# Stepwise changes to a minibinder for a DUF4406 protein

The target is a bacterial DUF4406 domain-containing protein.

Target sequence: MRVLDKLVYICHQYGGEDENKKRVTNLVKNLVQAYPNYCFLSPIHATGFFYHDISYERGMEHCLTLLDLCDEMWLFGNKSMSKGCMIEKDYCERYKIPVVDRGEYIE

Starting binder sequence: MTKEEKEREIKIFIRAFELLEILEKKFDFDEEQLKELAKFVIEELMEFAEENGGEIDKYDFDEEEIKRIKKKFLEFLER

Folding the sequences together gives this model.
Amino acid sequence: MRVLDKLVYICHQYGGEDENKKRVTNLVKNLVQAYPNYCFLSPIHATGFFYHDISYERGMEHCLTLLDLCDEMWLFGNKSMSKGCMIEKDYCERYKIPVVDRGEYIE
Amino acid sequence: MTKEEKEREIKIFIRAFELLEILEKKFDFDEEQLKELAKFVIEELMEFAEENGGEIDKYDFDEEEIKRIKKKFLEFLER
Repeated sequence: MRVLDKLVYICHQYGGEDENKKRVTNLVKNLVQAYPNYCFLSPIHATGFFYHDISYERGMEHCLTLLDLCDEMWLFGNKSMSKGCMIEKDYCERYKIPVVDRGEYIE
Repeated sequence: MTKEEKEREIKIFIRAFELLEILEKKFDFDEEQLKELAKFVIEELMEFAEENGGEIDKYDFDEEEIKRIKKKFLEFLER
């Protein structure tokens, strides 16, 4: 049973960089105002603090585990997608998790 | 799909991510090629796993296999 209507996975490049984390922080602050009935899950904030402590493969295991819990994935890309985002998008396509392409995000 | 089948496919996505990293490091693909390569690699590993009873841990990313995948991918793009 869920209190809010949807759990939305935020697909955004990270690469262990604080600037990407800051961008997603600001993005999600705007999203919670715009979509008061949705819950947003940021894998960057959920797993980023141990990004350098485990292998990239282990990090992807965490992200896909979180993605499996979500109703849909919102893709926030600039001109270039990370390899992690590419794999996550293909994962969604195979398991029929809706992907919403949000294009360039707004700060 | 069974829980076990899902778990095997998840391992394939993890191995595909690893293979995609290797290919990007060795070769000069642009972003559109990398998007297509990700799909291509996933399909190759699905086929390998099917031929080997669902086991993907046995897939070896040695130099010969990396060259084979690149060649096969570039031929796929020419279609």

All structures and outcomes here come from a computational model and have not been checked by experiment.

## The second helix and the flanks of the interface

Each mutant is compared with its parent, the best design so far. The first combines K35Y and I42T in the binder's second helix, where K35 rests on target M81 and M86, and I42 on target D90. The calculation disfavors it. Y35 keeps both methionines and reaches target K89 and E93, while T42 hydrogen-bonds to D90. However, binder E9 loses its salt bridge to target R94, so the local gains may come at a cost elsewhere.

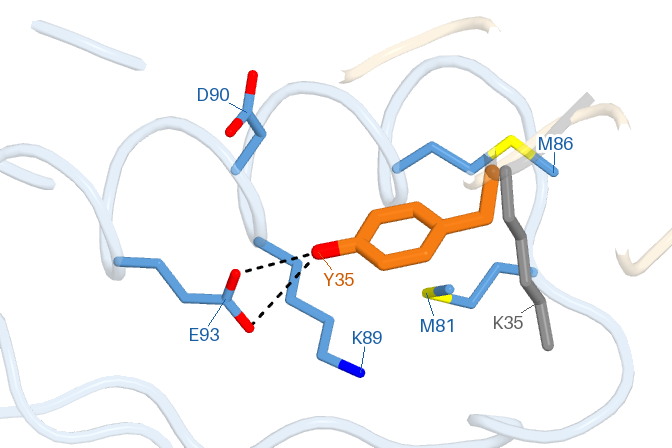
K35Y beside target M81, M86, K89 and E93, with the old side chain gray, the new one orange and the target's residues blue. Each close-up shows one of several predicted models, with close polar atoms joined by dashes; the text goes by what most predictions agree on, which may be fewer bonds.

M46F replaces a methionine that lies against target R94. Predicted binding is essentially unchanged, and the parent stays. The ring meets the same arginine, suggesting that either nonpolar side chain can cover it.

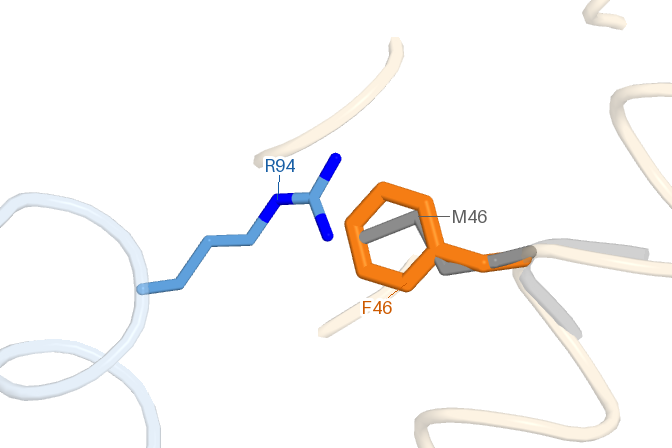
M46F next to target R94.

E24Y removes a first-helix salt bridge to target K83, and the accompanying L34I alters a leucine touching target M86. By the model, this mutant is far less likely to bind, and it finds no reliable placement. The lost charge pair or the branching of isoleucine near the backbone could be responsible.

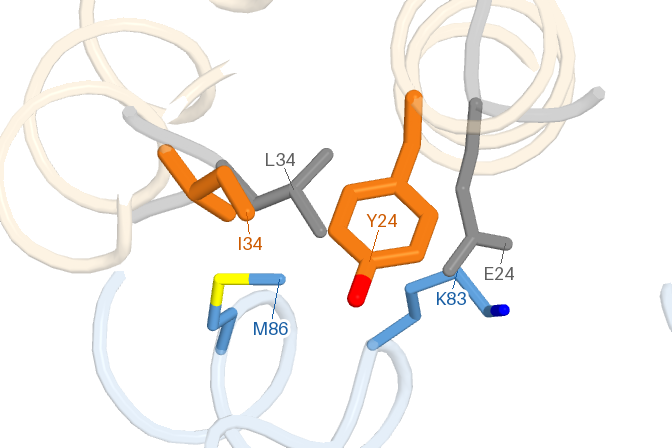
L34I and E24Y with target K83 and M86.

K35F, made alone, puts a ring in place of the lysine lying across target M81 and M86. It is predicted to diminish binding sharply. No trustworthy complex emerges to show why, but nearby methionines are evidently no guarantee that a hydrophobic replacement will suit.

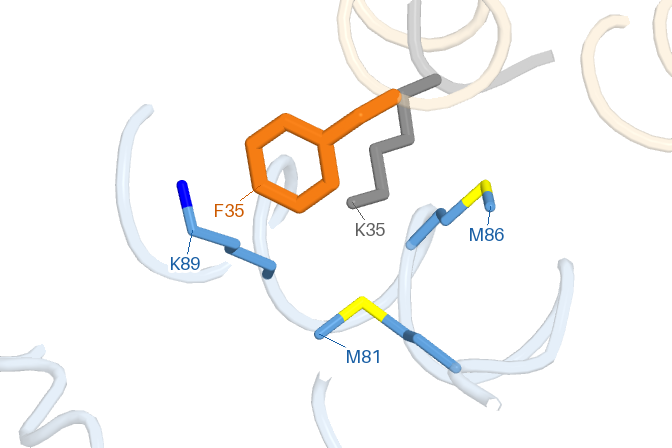
K35F near target M81, M86 and K89.

The next mutant pairs K35R, at the same site, with E9D, which shortens a first-helix glutamate bonded to target R94 and Y95. It is predicted to bind more weakly. D9 holds Y95 but loses R94, R35 holds M86 but loses M81, and binder K39 gives up its salt bridge to target D90. Preserving charge probably cannot make up for altered reach and shape.

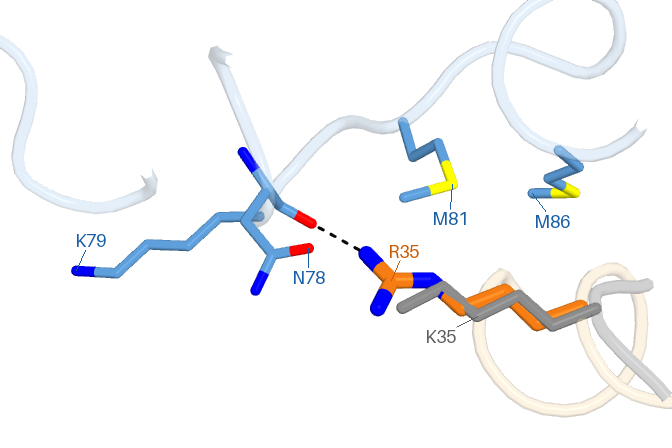
K35R with target N78, K79, M81 and M86.

E9Q, E18F and L34I together alter the binder's contacts with target R94 and Y95, E57, and M86, respectively. The calculation strongly disfavors the combination and cannot settle on a bound arrangement. Removing the repulsion between binder E18 and target E57 might seem useful, but any benefit is hidden among the other changes.

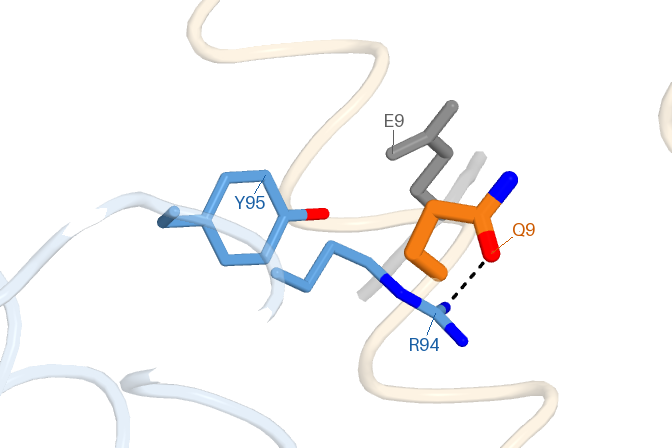
E9Q beside target R94 and Y95.

## The surface around target M60 and I87

In the first helix, F17L trims a ring that contacts target Y56, M60, K83, G84 and I87. The replacement is predicted to boost binding, and this mutant becomes the parent. Leucine retains most of those neighbors, while binder F13 now packs against I87. A smaller nonpolar side chain probably lets the helix sit more comfortably.

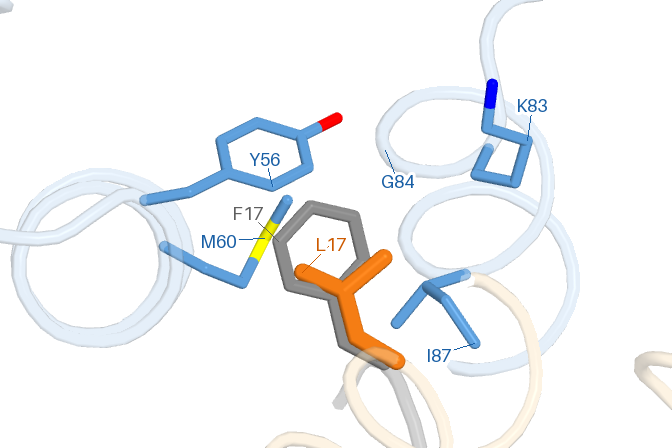
F17L among target Y56, M60, K83, G84 and I87.

L17Y puts a ring back into that site, together with K6I, which replaces a lysine paired with target D68 and touching Y95. This mutant is predicted to bind much more weakly, with no dependable docked position. Crowding at position 17 and the missing salt bridge are both plausible causes.

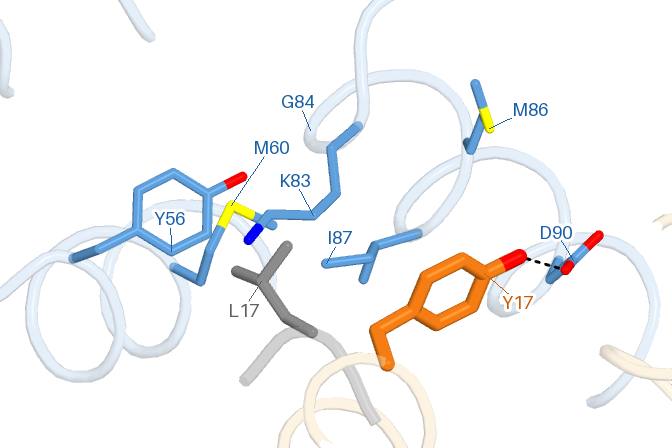
L17Y with target Y56, M60, K83 and I87.

A38S adds a hydroxyl to a second-helix alanine that only grazes target M86 and D90. The calculation shows no real preference, so alanine remains. Serine does hydrogen-bond to D90, but such a bond may only repay the cost of displacing water.

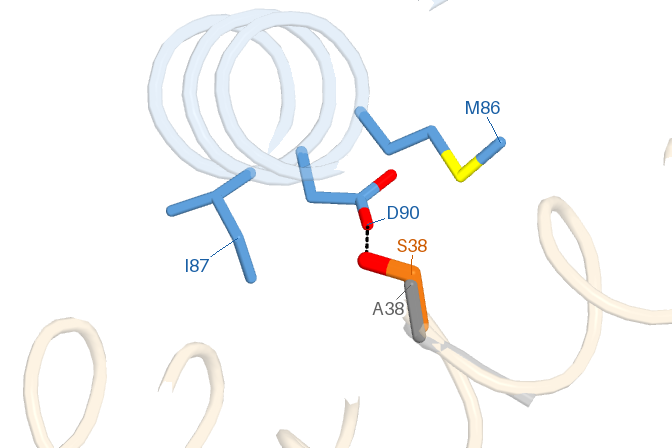
A38S near target M86, I87 and D90.

L17I reshapes the leucine against target M60 and I87. With it come E31N, at a glutamate bonded to the backbone of target M81, and K39S, at a lysine bridging target D90 and E93. The model finds binding far less likely. I17 exchanges target K83 for E57, N31 makes no lasting contact, and S39 scarcely reaches D90. The shorter polar side chains probably leave the second helix poorly anchored.

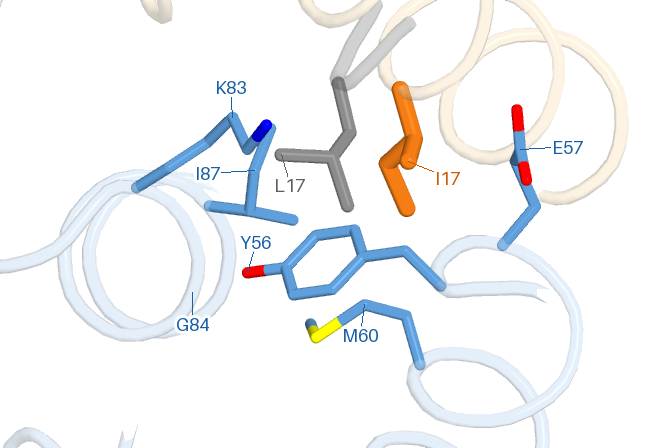
L17I among target Y56, E57, M60, K83 and I87.

I14N makes a polar residue of the isoleucine lying on target E57, M60 and E61, while E24Y again removes the bridge to target K83. Predicted binding falls steeply, and the binder's position becomes uncertain. Burying an amide may be costly, although E24Y also appeared in an earlier mutant that fared as badly.

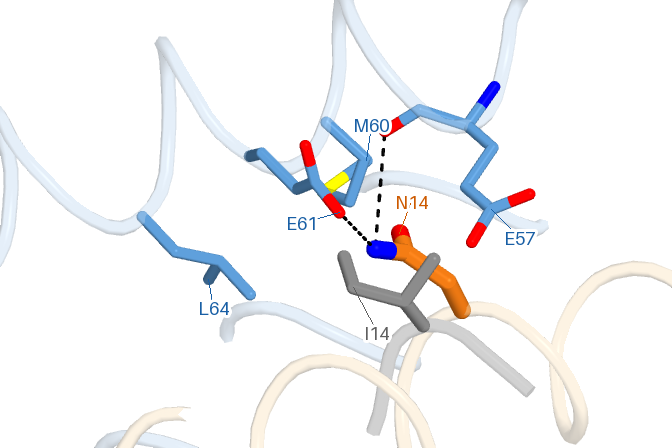
I14N facing target E57, M60, E61 and L64.

I14A, on its own, reduces the same side chain to a methyl group. This mutant is predicted to bind more tightly and is the new parent. Alanine still touches E57, M60 and E61, and binder I10 gains target E61 and L64. Less bulk seems to allow a closer approach between the helices.

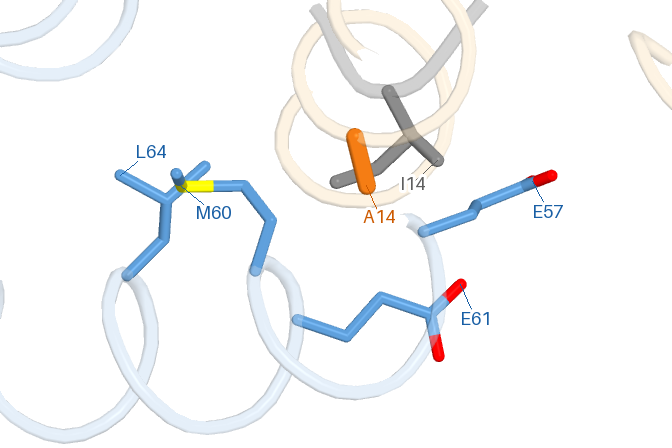
I14A facing target E57, M60, E61 and L64.

## The charged rim and the target loop

R15A and K39I replace binder residues that form salt bridges, the former with target E57 and the latter with D90 and E93. M46W also enlarges the residue on target R94. The mutant is heavily disfavored by the calculation. A15 loses touch with the target, I39 packs on M86 instead, and W46 stays on R94. Stripping positive partners from the target's acidic residues is a likely cause.

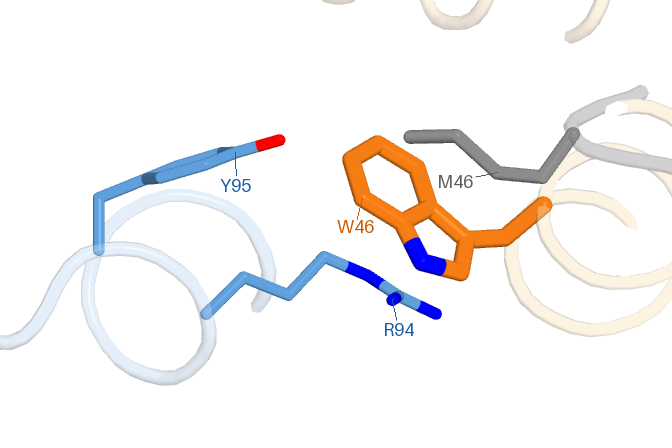
M46W beside target R94 and Y95.

E21K reverses the charge of a residue that touches target Y56 and pairs with K83, while M46F revisits the contact with target R94. Together they are predicted to boost binding, and both are carried forward. K21 still packs on Y56 and K83 without the salt bridge, F46 stays on R94, and binder L20 regains target I87. M46F was neutral in an earlier parent, which hints at a role for K21, but the contacts offer no clear explanation.

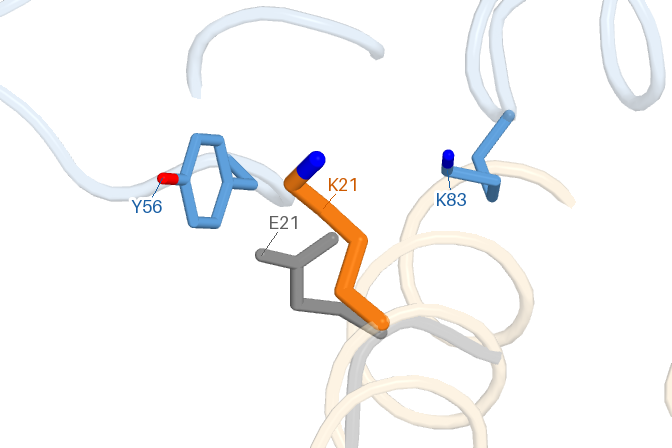
E21K with target Y56 and K83.

The next replacements are K11L, F13Y and R15Q. Binder K11 only brushes target E57 and E61, F13 nestles among target L64, I87, D90, Y91, R94 and Y95, and R15 pairs with target E57. Much weaker binding is predicted. L11 packs on E61 and Y13 hydrogen-bonds to D90, but Q15 nearly loses E57 and binder K39 no longer bridges D90. The new contacts apparently fail to offset the lost charge pairs.

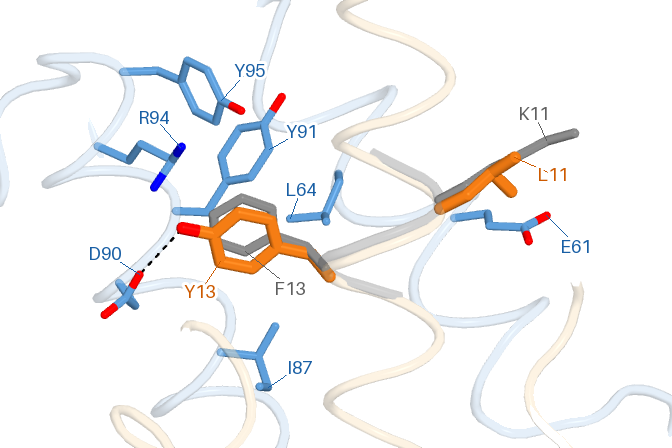
F13Y and K11L with target E61, L64, I87, D90, Y91 and R94.

A14V enlarges the alanine facing target M60, R15S removes the arginine paired with target E57, and A38S returns beside target D90. By the model, this mutant is less likely to bind. S38 again bonds to D90, but S15 makes no stable contact, and binder I10 loses the packing on target E61 and L64 that came with A14. Valine may be pushing the helix away, though the missing arginine could matter too.

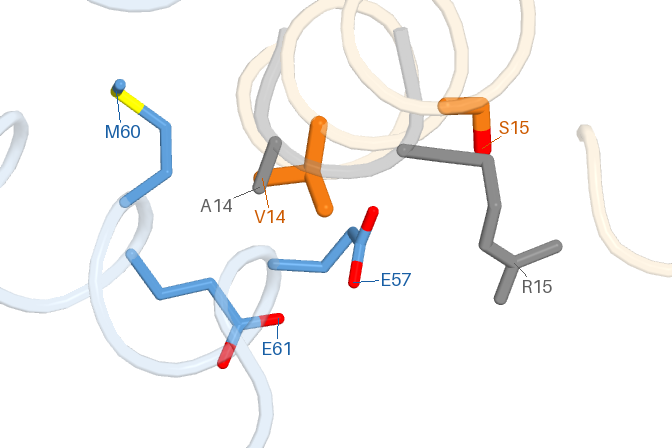
A14V and R15S opposite target E57, M60 and E61.

L17A shrinks the leucine among target Y56, M60, K83, G84 and I87. It comes with E18M and E31Y, which replace glutamates bonded to the backbone of target E57 and M81, respectively. The calculation favors this mutant, and all its replacements are kept. A17 retains M60 and I87, while M18 covers Y56 and E57. Y31 packs along target K79, S80, M81 and M86 and hydrogen-bonds to the backbone of N78, S80 and M81. This wider hold on the loop may help, but the contributions cannot be separated.

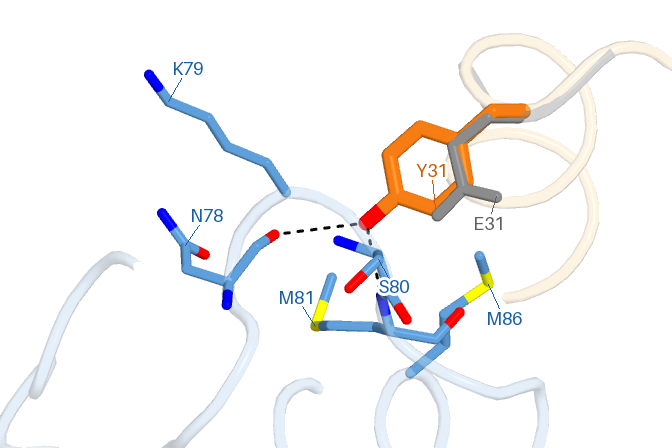
E31Y against target N78, K79, S80, M81 and M86.

## The complete interface

That last mutant is the best design overall, carrying I14A, F17A, E18M, E21K, E31Y and M46F. Its modelled interface is confident, and it is predicted to bind far more tightly than the starting binder.

Final binder sequence: MTKEEKEREIKIFARAAMLLKILEKKFDFDYEQLKELAKFVIEELFEFAEENGGEIDKYDFDEEEIKRIKKKFLEFLER

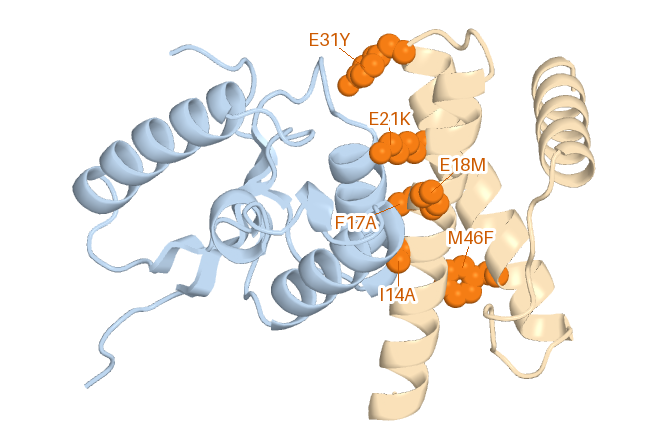
The final complex, with the target pale blue, the binder pale orange and the side chains that differ from the start as orange spheres.

Against this target, the predictions favor small nonpolar residues at binder positions 14 and 17, opposite target M60. The evidence is cleanest here, since I14A and F17L each help alone. Larger side chains surround them in the final design: I10 and F13 on the target surface formed by L64, I87 and Y91, and M18 on target Y56. Binder Y31 covers the target loop, and F46 lies on target R94, although neither is shown to help by itself.

At the rim, the favored designs keep binder K6, R15 and K39 opposite target D68, E57 and the D90–E93 pair, and binder E24 opposite target K83. Every mutant that replaces one of these fares worse in the model, though always with other changes present.

The predictions argue against phenylalanine in place of binder K35 and, less directly, against L34I, a ring at position 17, or a bulkier or polar residue at 14. They show no gain from simply adding a hydrogen bond to target D90, and instead favor a close fit with these charge pairs intact.